Varying a minibinder against a bacterial HigA antidote protein

The target is a bacterial HigA family protein, the antidote component of a toxin-antitoxin addiction module.

Target sequence: MPTKSLDVAGQAQGPAEPIHPGEHLTEILQELGITQYRLAKTIGVPAIRIHEIVHGRRSITADSALRIGKALGMTPDFWLNLQRMYDLDVARTKTDTSTIEPLVEVSL

Its binding site is mostly helical, with a hydrophobic patch bordered by glutamates. The binder is a helical miniprotein of 70 residues.

Starting binder sequence: MLSEEEKKIARVLKMAKYLRIITLYYFKGWISKEEVKELESLVRQYAKSPENETALEKAIKKLEEVKERN

Computed backbone of the complex, before any changes:
């Protein structure tokens, strides 16, 4: 039974509704035996950038997606799609669109 | 022709593929957070050891059932 959870609550809504892409980066690095420091050195970024991504404090930008994707054998789209989903999940708790009238009739 | 290390990398990349699918289904509201945790555990088991192919098969079957009913 899926939980309908969020429309009235803000981003600080209960346990961990959005999944930050850093959670997946952490898991992949752990299973490959690659430290955050080694990843940062390999891709030429300060270690703080990887640390903040892993802990959900920093977005994966296109630049980071290209660098991490090259190092780990994944397309940049992998990381950017995860980031896009996270950004939308977070934005839904902050952005009220109920007063916006469609300019076009939506037909799906 | 694949070394044991290359086989491990392939399993981890397959785990990553399914982690993204699990996240997508969660984003769509098709599965609960509890189901996310269960499915992630299964794909992690697979990544850790090739002997856990049944865990991956179980995760894939559940994800296919979710997709079919949505």
């Amino acid at each position: 039974m899926p939980t309908k959870s969020l429309d009235v609550a803000g981003q600080a809504q209960g346990p961990a509704e959005p999944i930050h892409p850093g959670e997946h980066l952490t898991e992949i690095l752990q299973e490959l035996g690659i430290t955050q420091y080694r990843l940062a050195k390999t891709i030429g970024v300060p270690a703080i950038r990887i640390h903040e991504i892993v802990h959900g404090r920093r977005s994966i930008t296109a630049d980071s997606a290209l660098r991490i994707g090259k190092a780990l054998g994944m397309t940049p789209d992998f990381w950017l799609n995860l980031q896009r989903m996270y950004d939308l999940d977070v934005a839904r708790t902050k952005t009220d669109t109920s007063t916006i009238e469609p300019l076009v009739e939506v037909s799906l | 022709m694949l070394s044991e290390e290359e086989k491990k990398i392939a399993r981890v990349l397959k785990m990553a593929k399914y982690l993204r699918i699990i996240t997508l289904y969660y984003f769509k509201g098709w599965i609960s957070k509890e189901e996310v945790k269960e499915l992630e555990s299964l794909v992690r088991q697979y990544a850790k050891s090739p002997e856990n192919e049944t865990a991956l098969e179980k995760a894939i079957k559940k994800l296919e059932e979710v997709k079919e009913r949505n």

Every complex described here is a computed model, and every binding outcome is a prediction rather than a measurement.

In the starting design, the binder's first helix lays V12, M15, A16, R20, T23, L24 and F27 along a target surface that includes I19, I28, L32, F78, L82, M85 and L88. The second helix presents R44 and K48 to the target's E27 and E31. Each mutant is compared with the parent, meaning the best design so far, and its changes are carried forward only if it ranks higher.

For the K48L mutant, changed in the second helix, predicted binding deteriorates sharply. The parent's lysine forms a salt bridge with target E31, whereas with leucine the binder cannot be placed reliably on the target. Leucine has no charge to offer a glutamate, so losing that pairing is a likely cause.

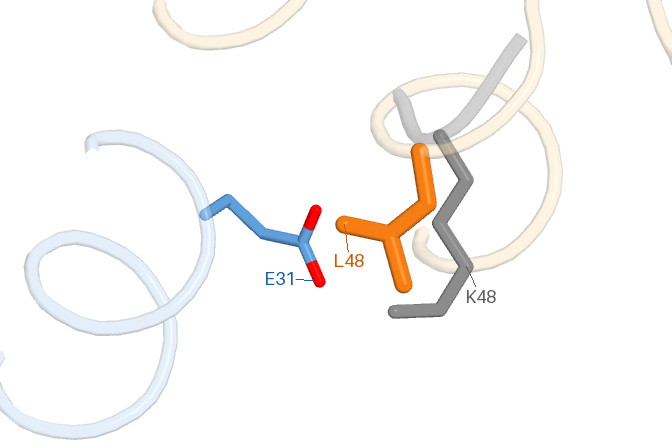
K48L is laid onto the parent's pose near target E31, with the old side chain gray, the new one orange and the target residue blue. Dashes in these pictures mark polar contacts in a single prediction; a bond that most other predictions lack is treated as absent in the text.

Once I9K and L19Y are made together in the first helix, the modelled interaction is severely undermined. In the parent, I9 grazes target L32, and L19 rests against target H24 and E27. The mutant has no dependable pose. A charge beside a hydrophobic residue or a bulky ring in a close-fitting space could be responsible, but the effects cannot be separated.

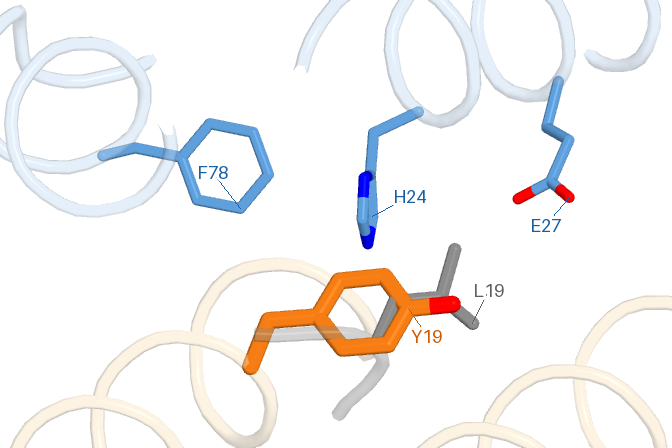
L19Y is shown with target H24, E27 and F78.

In silico, the affinity of the R20E mutant falls far below the parent's. This first-helix arginine lies against target F78 and L82. Glutamate still touches F78 and adds a hydrogen bond to target T75, but the binder shifts. Although new contacts form, binder V12 and M15 both lose their packing against target I28. A shorter, negatively charged side chain seems poorly suited to covering this hydrophobic patch.

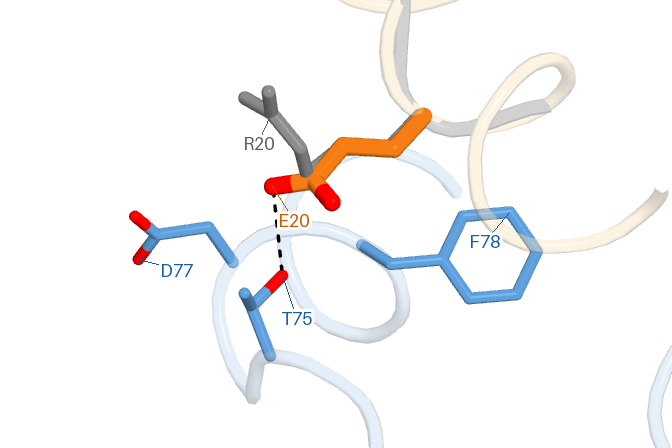
R20E is shown with target T75, D77 and F78, with the parent laid onto the new pose.

Following A10K in the first helix and E40K in the second, predicted binding is enhanced. Position 10 makes no lasting target contact before or after. Position 40 goes from brushing target H24 to forming salt bridges with target E23 and E27, while binder R44 gives up its own bridge to E27 and some first-helix packing is lost. Reversing a negative charge beside acidic residues is a plausible source of the gain, though neither change is tested alone. Both pass into the new parent.

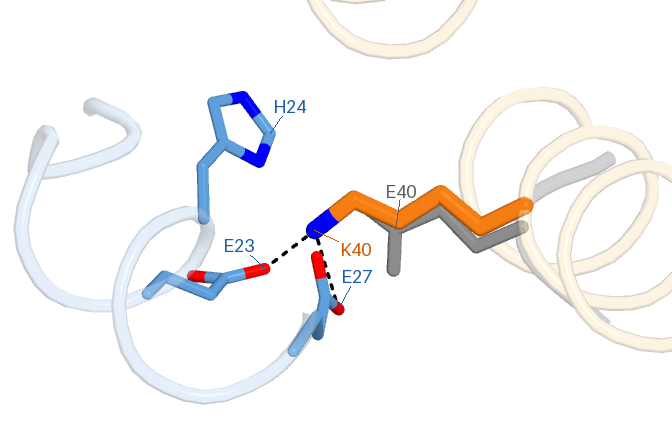
E40K is shown with target E23, H24 and E27.

The R44K mutant is predicted to bind about as well as the parent. At this stage the second-helix arginine makes a hydrogen bond to target Q30 and a salt bridge with target E31, and lysine pairs with target E27 instead. Either positive side chain apparently finds a partner along this acidic edge. The parent keeps R44.

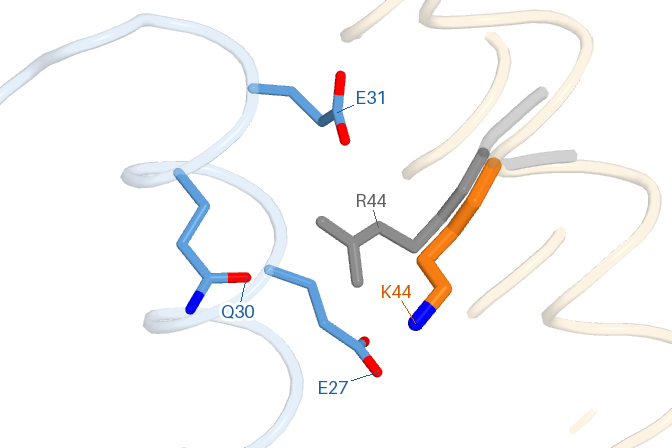
R44K is shown with target E27, Q30 and E31.

In the A16L mutant, the binder's computed hold on the target is much weaker. The first-helix alanine nestles against target I28 and F78, and leucine leaves the complex without a well-defined arrangement. The likely reason is size: a hydrophobic space that suits a methyl group may have no room for three more carbons.

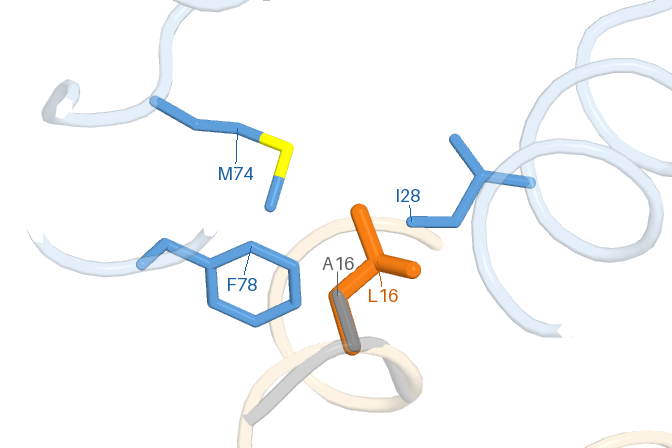
A16L is laid onto the parent's pose beside target I28, M74 and F78.

For the mutant combining V12I and K40Y, binding is expected to deteriorate greatly. The parent's V12 fits among target I28, E31 and L32, while its K40 pairs with target E23 and E27. No trustworthy pose emerges for the mutant. Tyrosine removes a positive charge and isoleucine adds bulk at a packed position, so either or both may be at fault.

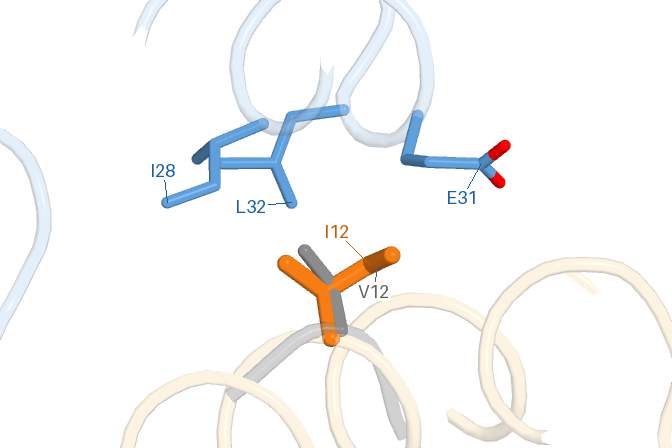
V12I is shown with target I28, E31 and L32.

Once V12I is paired with K48V instead, the predicted interaction is again badly undermined. The parent's V12 and K48 both engage target E31, by packing and by a salt bridge respectively, and the mutant's placement is too uncertain to read. Since K48L is damaging alone, losing the lysine could be explanation enough, and the effect of V12I itself remains unknown.

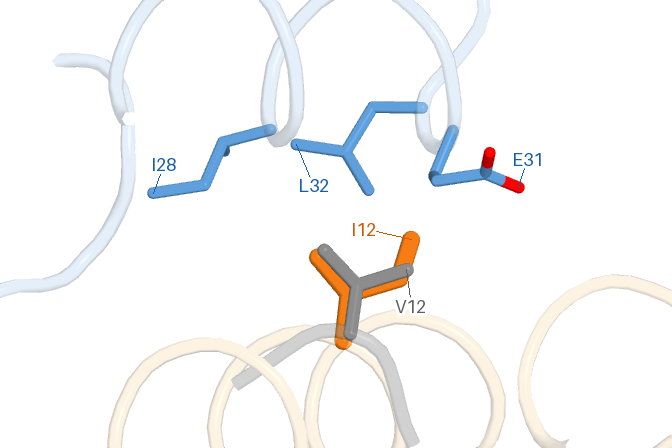
V12I is laid onto the parent's pose beside target I28, E31 and L32.

In silico, the T54E mutant's affinity improves over the parent's. Position 54 lies in the third helix, where neither threonine nor glutamate keeps in contact with the target. Elsewhere, a salt bridge appears between binder K33 and target E17. The effect may be indirect, but the contacts do not show how it arises. T54E is carried forward with A10K and E40K.

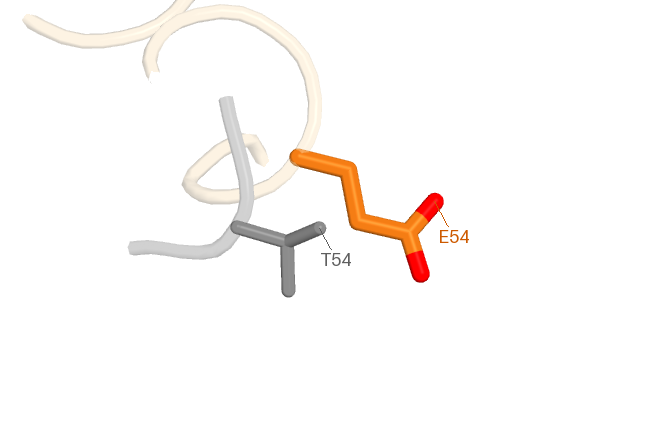
T54E is shown with no target residue close enough to be drawn.

Following Y26F in the first helix, modelled binding is greatly reduced. The tyrosine lies against the target loop at E17 and I19 and makes a hydrogen bond to the backbone of E17. With phenylalanine, the binder finds no convincing position. The side chains differ only by a hydroxyl group, which suggests that this hydrogen bond is an important anchor.

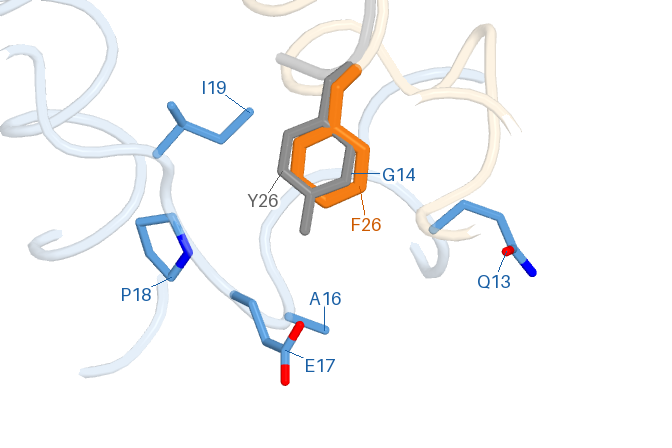
Y26F is laid onto the parent's pose beside target residues including E17, P18 and I19.

The A47L mutant is predicted to be a far weaker binder than the parent. The second-helix alanine only skims target E31, and leucine presses against it. However, the pose shifts, and the binder loses the salt bridge from K8 to target E31, the packing of L19 against target H24 and the hydrogen bond from R44 to target Q30. The larger side chain seems to gain its own contact by displacing more useful ones.

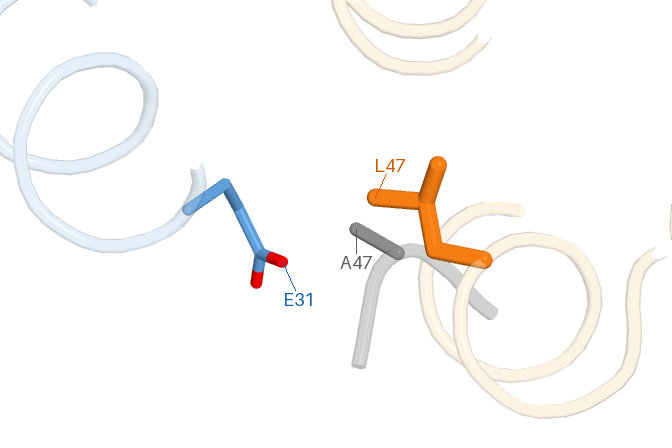
A47L is shown with target E31.

In the R20Y mutant, the binder's predicted hold on the target is stronger. In the current parent, arginine packs only against target F78. Tyrosine spreads across target F78, N81, L82 and M85 and makes a hydrogen bond to N81. Nearby, binder L19 trades target H24 for E27, and binder T23 settles against H24. An aromatic ring with a polar tip plausibly covers this mostly hydrophobic surface better than either arginine or glutamate. R20Y joins the parent.

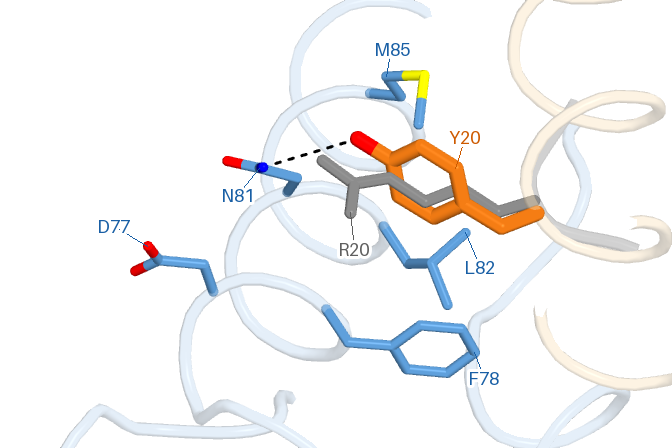
R20Y is shown with target D77, F78, N81, L82 and M85.

For the L24F mutant, predicted binding stays essentially unchanged. Leucine and phenylalanine at this first-helix position both rest on target M85. There appears to be room for the ring, but it reaches no new partner, and the parent keeps leucine.

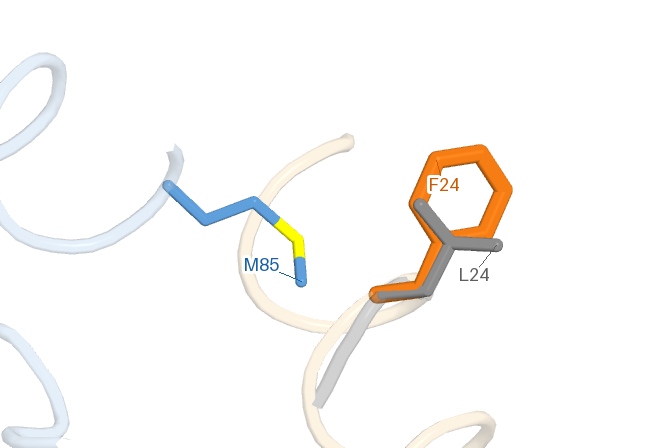
L24F is shown with target M85.

Once S32K is made in the loop after the first helix, the modelled interaction remains about as strong as the parent's. Neither side chain engages the target consistently. The neighbouring binder K33 loses its salt bridge with target E17 at no evident cost, a reason for caution in crediting that bridge for the T54E gain. Serine stays.

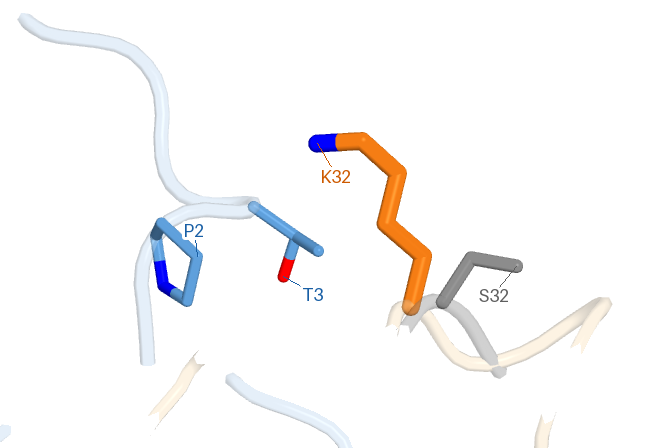
S32K is shown with target P2 and T3.

In silico, the V12L mutant's affinity declines steeply relative to the parent's. Valine contacts target I28, E31 and L32, while leucine keeps E31 and L32 but loses I28. Binder K8 also loses its salt bridge with target E31, and binder A47 its packing there. Both side chains are hydrophobic, so shape is the likely issue: leucine is longer and branches farther from the backbone.

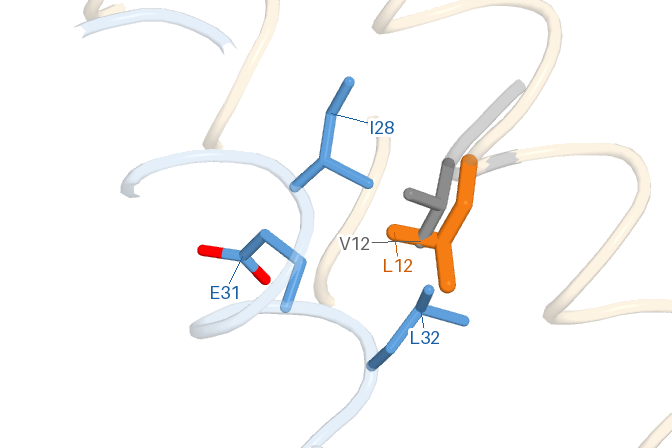
V12L is shown with target I28, E31 and L32.

Following L13F in the first helix, computed binding is about the same. The parent's leucine makes only glancing contact with target L72, G73 and M74, and phenylalanine sits more firmly against L72. That added packing brings no clear benefit, suggesting a peripheral position, and the change is not kept.

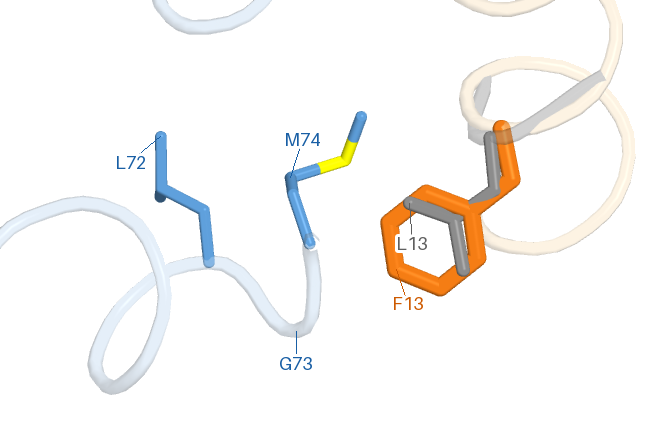
L13F is shown with target L72, G73 and M74.

The R44P mutant is expected to bind much more weakly than the parent. Here the parent's arginine lies along target E27 and forms a salt bridge with it, whereas proline makes no sustained contact. Binder K8 and K48 also lose their bridges to target E31. Unlike the tolerated lysine, proline is uncharged and lacks the backbone NH used in helical hydrogen bonding, so it may distort the second helix as well as remove a charge pair.

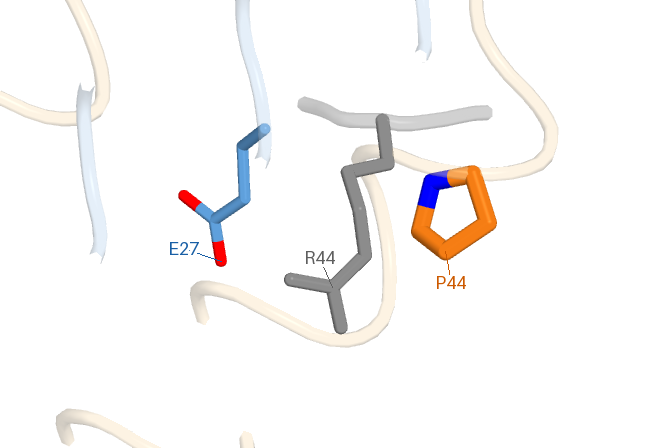
R44P is shown with target E27.

The best design of the series carries A10K, R20Y, E40K and T54E. Its predicted binding is far better than the starting design's, and its interface is modelled with confidence.

Final binder sequence: MLSEEEKKIKRVLKMAKYLYIITLYYFKGWISKEEVKELKSLVRQYAKSPENEEALEKAIKKLEEVKERN

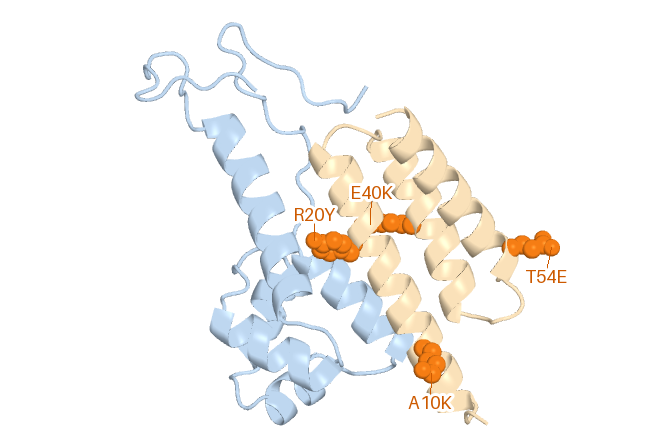
The final complex is shown with the target pale blue, the binder pale orange and the side chains that differ from the start as orange spheres.

Against this target, the predictions favor a first helix whose side chains match the shape of the hydrophobic patch. Near target I28, that means compact residues, with valine at binder position 12 and alanine at 16. Over target F78, N81, L82 and M85, tyrosine at position 20 does best of the residues tried, and position 26 calls for a tyrosine whose hydroxyl can reach the backbone of target E17. Binder M15, L19, T23 and F27 complete this face, though none is varied alone. Positions 13 and 24 accept either leucine or phenylalanine.

Along the target's acidic E23, E27 and E31, the predictions favor positive charge on the binder: lysine at 40 and 48, and arginine or lysine at 44, with K8 also reaching target E31. They favor glutamate at binder position 54 too, for reasons the contacts leave open. They disfavor leucine at 12, 16 or 47, glutamate at 20, phenylalanine at 26, proline at 44, and a hydrophobic residue in place of K48.